Nanobody substitutions at the surface of a bacterial restriction endonuclease

The target was a bacterial restriction endonuclease: MLLQQDVLEDIEIALQRLSNLATFWDGKKSILELKTANYNWRQMEWWSFYFEYLCFQKLREHFQIPGDRFGRVKTASFDLKRNINWDLKAKAIKSDDHRSILNDMSAIQRSIEQYGAHGLIIGLCDVEYNDNNRTFQTWHEQLKGGKSKYEIERLQRTSISRYRKTRADLLEILFLVINRENEQFLEIYHQGRNSNGQPRPPKYMLNYDEIDRFLVKELRYSDSE

The starting nanobody, numbered sequentially along its chain, was: QVQLVESGGGLVQAGGSLRLSCAASGRTKSIRYMGWFRQAPGKEREFVAAINRLFGSTYYADSVKGRFTISRDNAKNTVYLQMNSLKPEDTAVYYCAAIDRWVTSSRLNEVDYWGQGTQVTVSS

The two are predicted to dock like this:
Amino acid sequence: MLLQQDVLEDIEIALQRLSNLATFWDGKKSILELKTANYNWRQMEWWSFYFEYLCFQKLREHFQIPGDRFGRVKTASFDLKRNINWDLKAKAIKSDDHRSILNDMSAIQRSIEQYGAHGLIIGLCDVEYNDNNRTFQTWHEQLKGGKSKYEIERLQRTSISRYRKTRADLLEILFLVINRENEQFLEIYHQGRNSNGQPRPPKYMLNYDEIDRFLVKELRYSDSE
Amino acid sequence: QVQLVESGGGLVQAGGSLRLSCAASGRTKSIRYMGWFRQAPGKEREFVAAINRLFGSTYYADSVKGRFTISRDNAKNTVYLQMNSLKPEDTAVYYCAAIDRWVTSSRLNEVDYWGQGTQVTVSS
């Protein structure tokens, strides 16, 4: 894959800045850090947002962070901007789903049209499911407020339980570039309708079995063992 | 550096079953794919099966689809090849293979590490 020097420069800076991330993430500690930063701390998939948060912290000196990411974000189309637009994504490796849903297809197409390429920074995570007694779930719901412990326990009795992710290890970061030549290898995810009855715009979908078509660099934390 | 050690080869009658194992040691966290190739006497080494160690995607040569199953045990750094409905033409030395890079499915022959091989002999 032939790449513009501008794209390679963005990757090299990000690779350097992300080389020393904390890689073992305790769920409670991570959610409390997100809460202090006012960044998506209420979300069940805390590890995905914690990856984004860590990237924002390390990259903000070199990349623009569009929109108000640390309040309610309404209008930002992309996570980061330097020479090109970049989106951040976290992926659990123990998932039976070998795909990630990406940004809106039209947003990625406009990004490629404007800058010749669109970037993805993907954190591959080993996520641990060990909330058998639901104490992590109860703690997180209590932290959100607005419900008593009794109300939380009542709702849990009436719903199908799912294990919560209580810990995560960041194993590596993948730097992917989408351009006019390789865009055809993305899959299309068709969504249902909005509450107003309009069809939701389609999204691109990354198939990890074809990731070599997009992969430019990787940063492997686990190789240091 | 990665070392691969095969086991489970042997003699079996046609229609029988055999299970190969391959244990990886060394820098095993770098491995992205593990798989099996085979080489019959006088022939080139050919692809049999592979698995992506992170996501679990499996790939098979057409000649073994439906008869062979590759699986993994990441805790033991081991992959298995369950060979069912064996035929005399399955007779070969079976080699464990590992790739420490991301590749597309068409490039699974770009192997980085090889095992020493284990003989499988299928008698009629």

All structures and effects described here were computed rather than measured.

The first variant was R27G+D100L. Binder R27 in CDR1 had no lasting target contact, while D100 in CDR3 hydrogen bonded through its backbone to target R220. The predicted effect was neutral, and the starting design remained the parent, the base for further substitutions. G27 stayed free and L100 kept the bond, presumably because a backbone interaction depends little on the side chain.

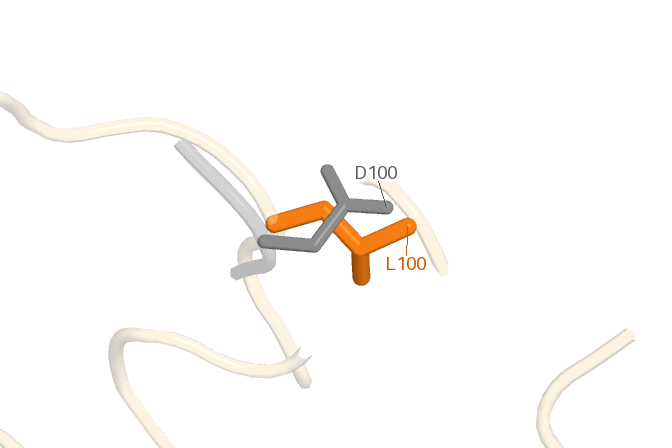
Binder D100L is shown with the old side chain gray and the new one orange; target residues, blue in other close-ups, are too distant to appear. These views use one predicted model apiece and draw its polar contacts as dashes; the text goes by what most predictions agree on, which may be fewer bonds.

R32N+F55Q replaced binder R32, which formed a salt bridge with target E172 and lay against the like-charged R220, and CDR2 residue F55, which nestled among target K91, I93, H98 and Y208 with a backbone hydrogen bond to H98. The pair was predicted to diminish binding greatly. No reliable complex emerged, so the lost charge and lost aromatic packing were both plausible causes.

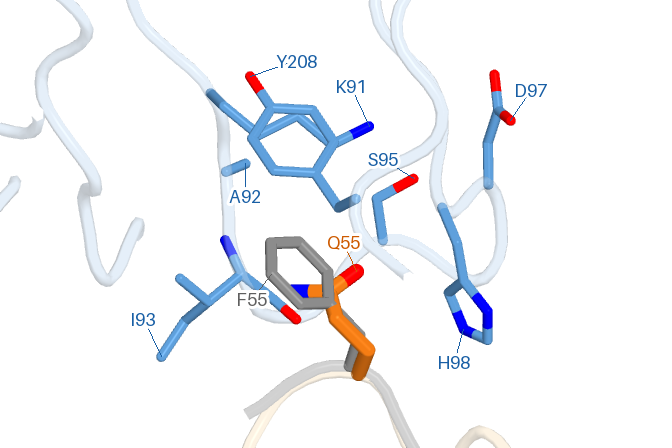
Binder F55Q is overlaid on the parent's pose beside target K91, I93, H98 and Y208.

In R27H+S30L+G56D+R107F, binder R27 had no regular partner, the S30 backbone bonded to target R220, G56 grazed target H98, and R107 formed a salt bridge with target D212. This combination was computed to be unfavorable. L30 now leaned on R220, H27 and D56 changed little, and F107 made no consistent contact. Binder L54 gained a backbone bond to target K94 and binder T104 packed against D212, but these perhaps could not repay the lost polar interactions.

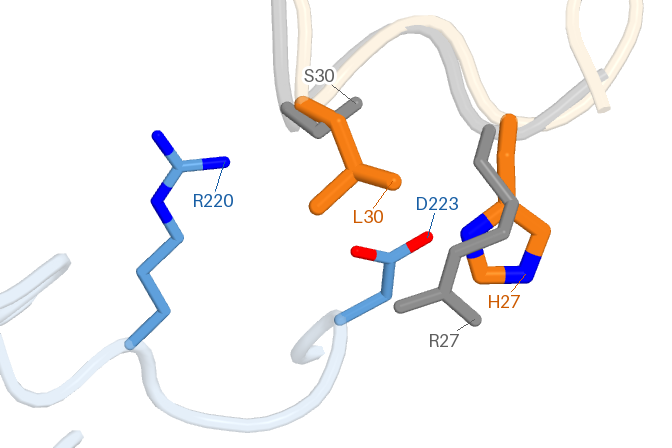
Binder S30L and R27H appear with target R220 and D223.

L54Q+T104D altered a CDR2 leucine that brushed target I93, L124 and E172 and a CDR3 threonine that rested on target R213. The predicted effect was strongly negative, and the nanobody could not be placed with confidence. An aspartate near target D209, E210 and D212 may have been repelled, though its effect could not be separated from that of L54Q.

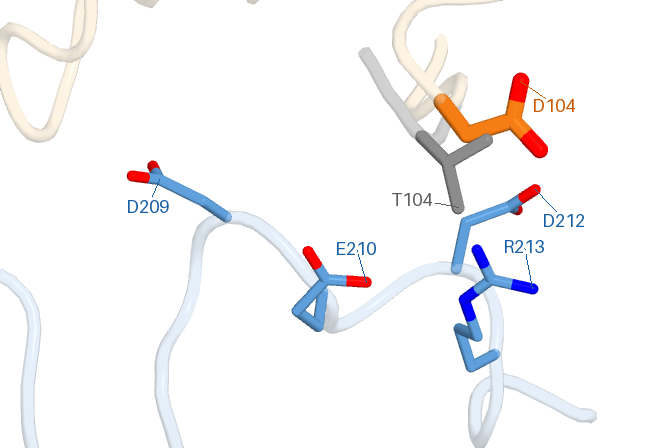
Binder T104D is shown with target D209, E210, D212 and R213.

Next came S30Q+V103H, where binder S30 had its backbone bond to target R220 and V103 skimmed target D209 and D212. It was predicted to diminish binding. Q30 kept that bond and added a side-chain bond to R220, while H103 hardly reached D212. Packing was lost between binder R32 and target R220 and between binder T104 and target R213, which may have outweighed the gain.

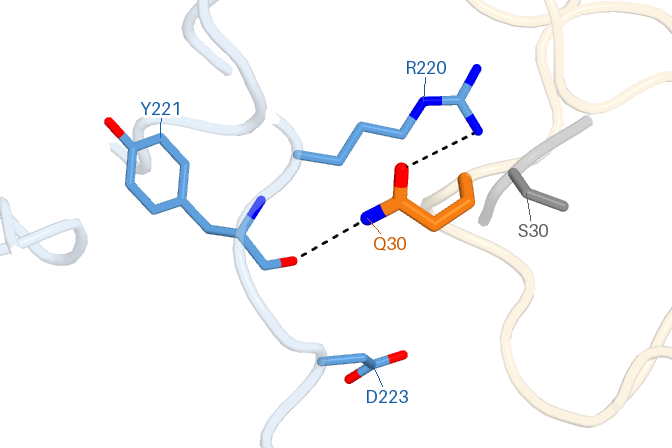
Target R220, Y221 and D223 are drawn around binder S30Q.

K29R+L54Q+F55I+S105A changed the well-packed binder F55 and several loosely engaged residues: K29 near target S222, D223 and E225, L54 near target I93, and S105 near target D209 and E210. The computed result was unfavorable. R29 settled against E225, Q54 against I93, and A105 stayed peripheral. I55 retained target H98 and Y208 but lost K91 and I93, suggesting that a smaller, branched side chain could not span this patch. Binder W102 also traded its hydrogen bond to target E218 for packing against L174.

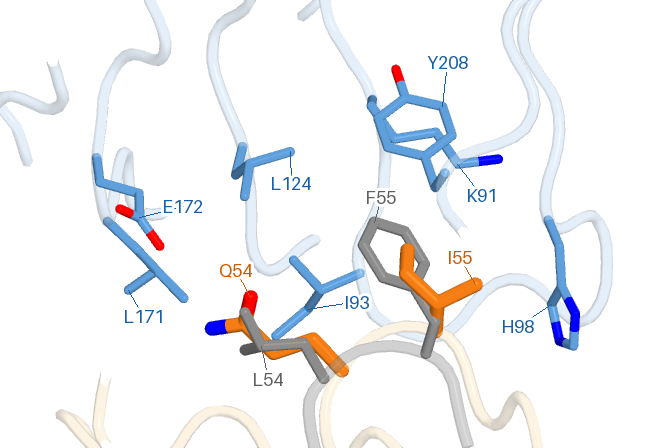
Binder F55I and L54Q are shown with target K91, I93, H98, L124 and Y208.

R32K+L54I+F55S revisited the binder's salt bridge to target E172, its leucine beside target I93 and the neighboring aromatic ring. The predicted effect was negative. In a shifted pose, K32 paired with target E172 and E218, I54 packed against target I93 and Y208, and S55 kept target H98 while bonding to D209. Binder K29, N52 and W102 gained contacts, while binder S57 lost its bond to H98. The new interactions probably could not replace the phenyl ring's broad packing.

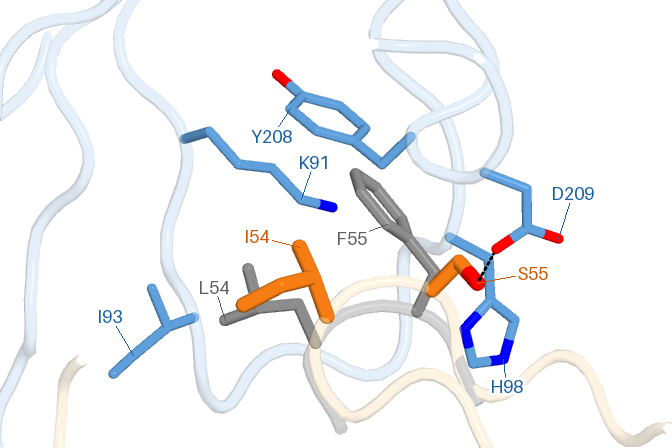
Binder F55S and L54I appear with target K91, I93, H98, Y208 and D209, with the parent overlaid on the new pose.

L54R+W102K replaced the lightly engaged binder L54 and CDR3 residue W102, which lay against target L124, I211 and L215 and hydrogen bonded to E218. This was computed to be highly unfavorable, with no dependable binding mode. Burying a charge among those aliphatic target residues would likely be costly, and R54 may have faced a similar problem.

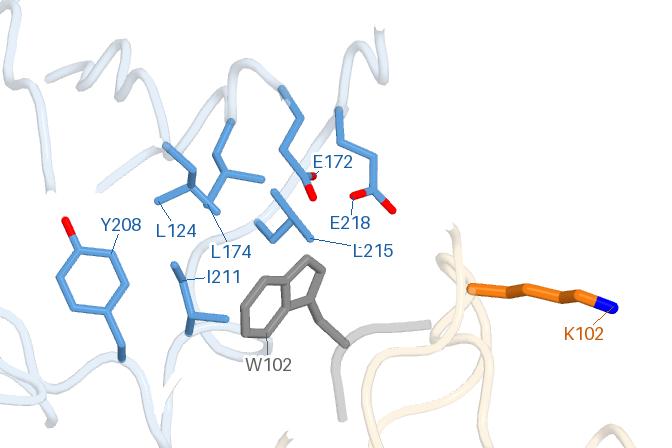
Binder W102K is superimposed on the parent's pose among target L124, I211, L215 and E218.

In S57G+Y59L+R101P, binder S57 had hydrogen bonded to target H98 and D209, binder Y59 to D209, and binder R101 had only brushed target R220. Binding was predicted to diminish sharply. There was no trustworthy complex to inspect, but removing the CDR2 hydroxyls could have mattered, as could glycine loosening one loop or proline distorting another.

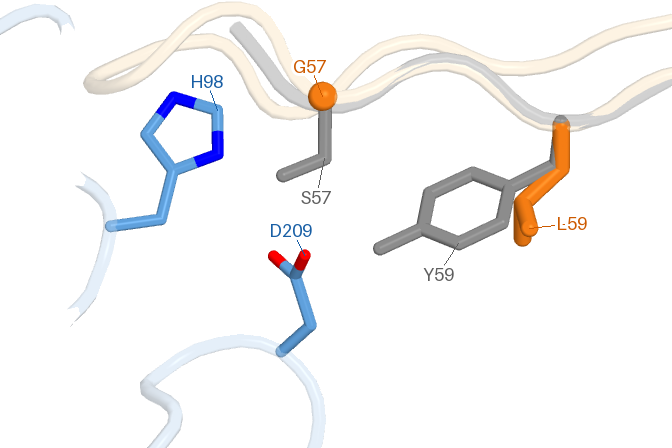
Binder S57G and Y59L are laid onto the parent's pose beside target H98 and D209.

K29R+L54F+V103I+T104S changed binder K29, L54 and V103, all marginal contacts, along with T104, which rested on target R213. The predicted effect was positive, and this variant became the parent. R29 formed a salt bridge with target D169 and packed against L171 and D223. F54 covered target I93 and L124, the S104 backbone bonded to target D212, and I103 remained marginal. Binder framework residue R72 also paired with target D96, although binder R32 lost its packing and F55 its backbone bond. Arginine's reach and the larger hydrophobic surface at position 54 plausibly helped, but no substitution was tested alone.

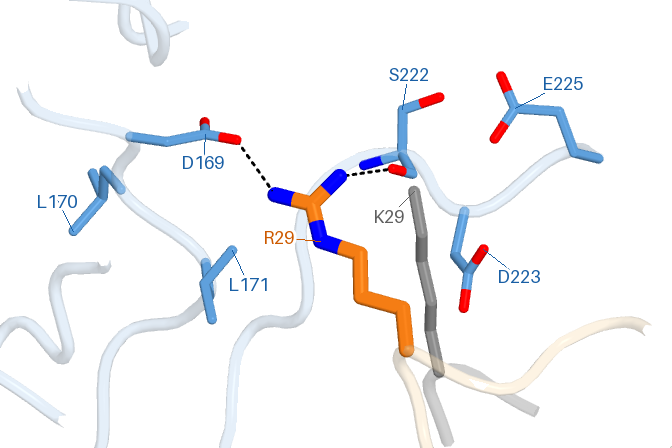
Binder K29R is shown with target D169, L170, L171 and D223.

Y59F+W102Y exchanged aromatic residues. In the new parent, binder Y59 packed against and hydrogen bonded to target D209, while W102 lay on target L124, I211 and L215 and now bonded to E172. The pair was predicted to boost binding and was carried forward. F59 kept the packing without the hydroxyl, so that bond appeared dispensable. Y102 preserved the tryptophan's contacts and added packing against target E172, L174 and E218, consistent with a site suited to a ring bearing a hydrogen bond donor.

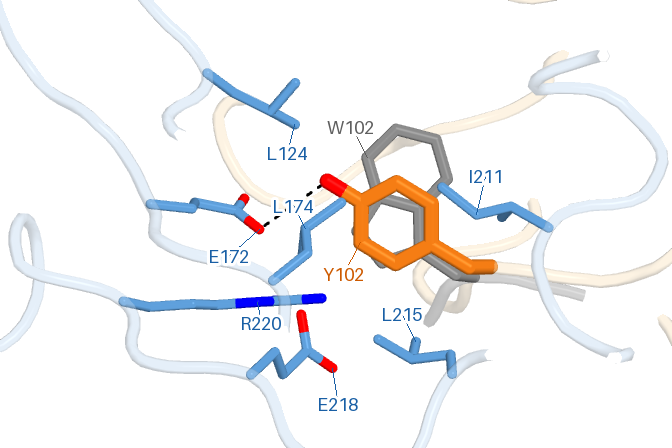
Binder W102Y appears among target L124, E172, L174, I211, L215 and E218.

R32N+F54L+G56E+I103T involved binder R32, paired with target E172, and F54, which covered target I93 and L124 and made backbone bonds to K94 and S95. Binder G56 only grazed target S95 and D96, as I103 did target D209 and D212. The computed effect was very unfavorable, and no credible placement was found. Losing the salt bridge while adding a carboxylate near target D96 may have been responsible.

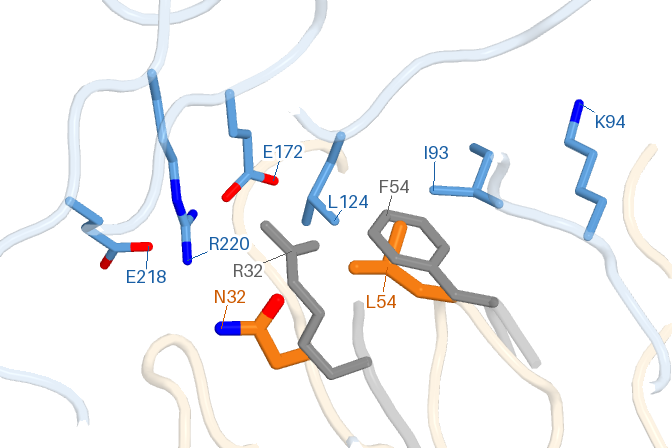
Binder F54L and R32N are drawn with target I93, K94, L124, E172 and R220.

R27N+R32W+Y33R+F54Y changed those same binder residues at 32 and 54, plus R27, faintly touching target D223, and Y33, hydrogen bonded to target D209. Its predicted effect was strongly negative. N27 and R33 had no stable partners, and W32 merely skimmed target Y208 and D209. Y54 kept its packing and bonded to target E172, but binder R72 lost its salt bridge, and binder F55 and S57 lost some packing. The missing CDR1 interactions with target acids were a likely cause.

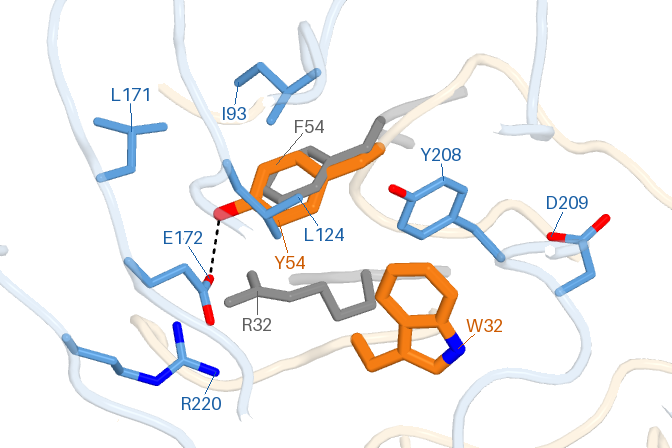
Binder F54Y and R32W are shown with target I93, L124, E172, Y208 and D209.

R32K+N52S+Y102W replaced the binder arginine paired with target E172, a CDR2 asparagine bonded to target D209, and the tyrosine on the hydrophobic patch. It was computed to be favorable and became the parent. K32 kept the salt bridge, still near target R220, while S52 scarcely reached D209. W102 packed against target L124, L174, I211 and L215 and bonded to E172. These local contacts did not explain the gain. It may have arisen elsewhere, as binder R29 and D100 formed salt bridges with target D223 and R220, respectively, and binder N74 met target K94.

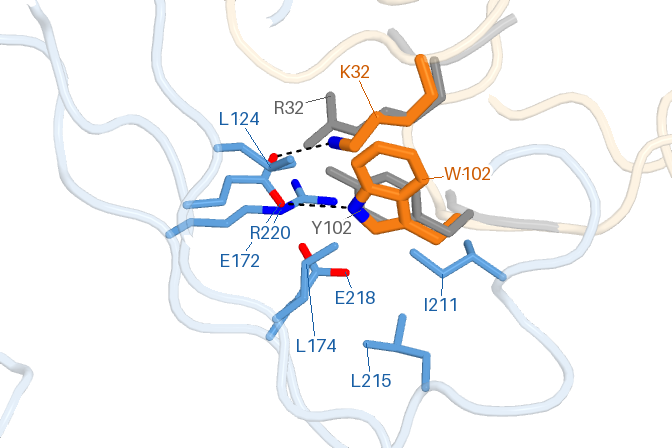
Binder Y102W and R32K appear with target L124, E172, L174, I211, L215 and R220.

In S30H+Y33H+F55S+S104F, binder S30 and Y33 had hydrogen bonded to target R220 and D209, respectively. F55 had spanned target K91, I93, D97, H98 and Y208, and S104 had rested on target E210 with a backbone bond to D212. The variant was predicted to diminish binding severely and gave no reliable complex. Loss of the ring at 55 fitted earlier results, though lost hydrogen bonds or crowding at 104 could have contributed.

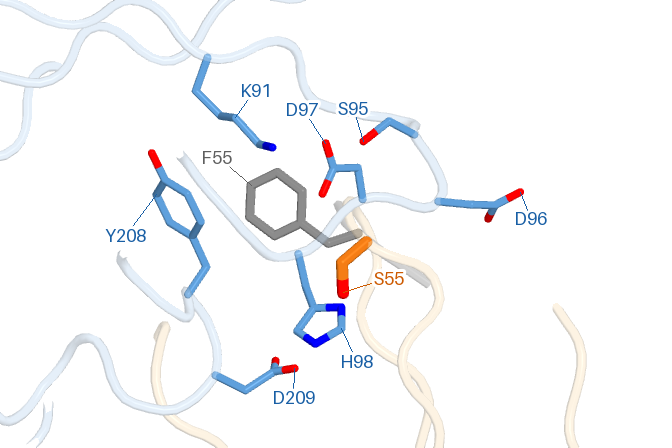
Binder F55S is overlaid on the parent's pose near target K91, D97, H98 and Y208.

The best design overall was therefore the R32K+N52S+Y102W variant, which differed from the start by K29R+R32K+N52S+L54F+Y59F+V103I+T104S. It had a confidently modelled interface and was computed to be far more favorable than the starting nanobody.

Its sequence was: QVQLVESGGGLVQAGGSLRLSCAASGRTRSIKYMGWFRQAPGKEREFVAAISRFFGSTFYADSVKGRFTISRDNAKNTVYLQMNSLKPEDTAVYYCAAIDRWISSSRLNEVDYWGQGTQVTVSS

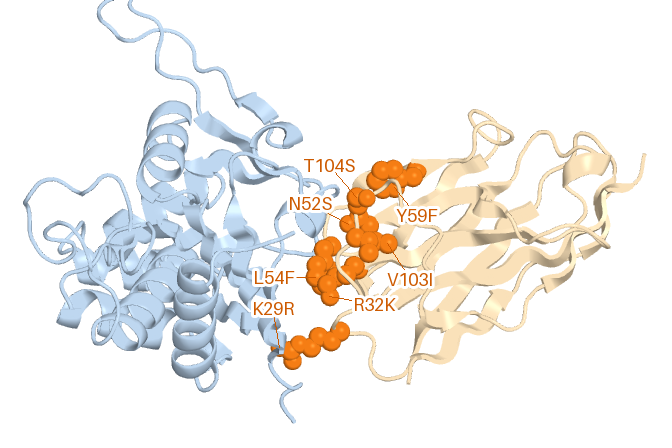
The final complex shows the target in pale blue and the binder in pale orange, with side chains that differ from the start as orange spheres.

Overall, the predictions favored aromatic anchors surrounded by partners for the target's acids. Binder position 102 suited tryptophan or tyrosine, covering target L124, L174, I211 and L215 while bonding to E172. Phenylalanine was preferred at binder 55, against target K91, I93, H98 and Y208, with binder F54 alongside. Around these, the favored binder had arginine at 29 for target D169 and D223, lysine or arginine at 32 for target E172, R72 for target D96, and R107 for target D212. Binder Y33, S57, S104 and S105 supplied hydrogen bonds to the target's D209 to D212 stretch, and binder S30 and D100 engaged target R220.

The predictions disfavored variants that removed the ring at binder 55 or 102, dropped the positive charge at 32, replaced Y33, or put an acid at 56 or 104 near the target's own carboxylates. Because every variant combined substitutions, these preferences remained inferences about individual positions.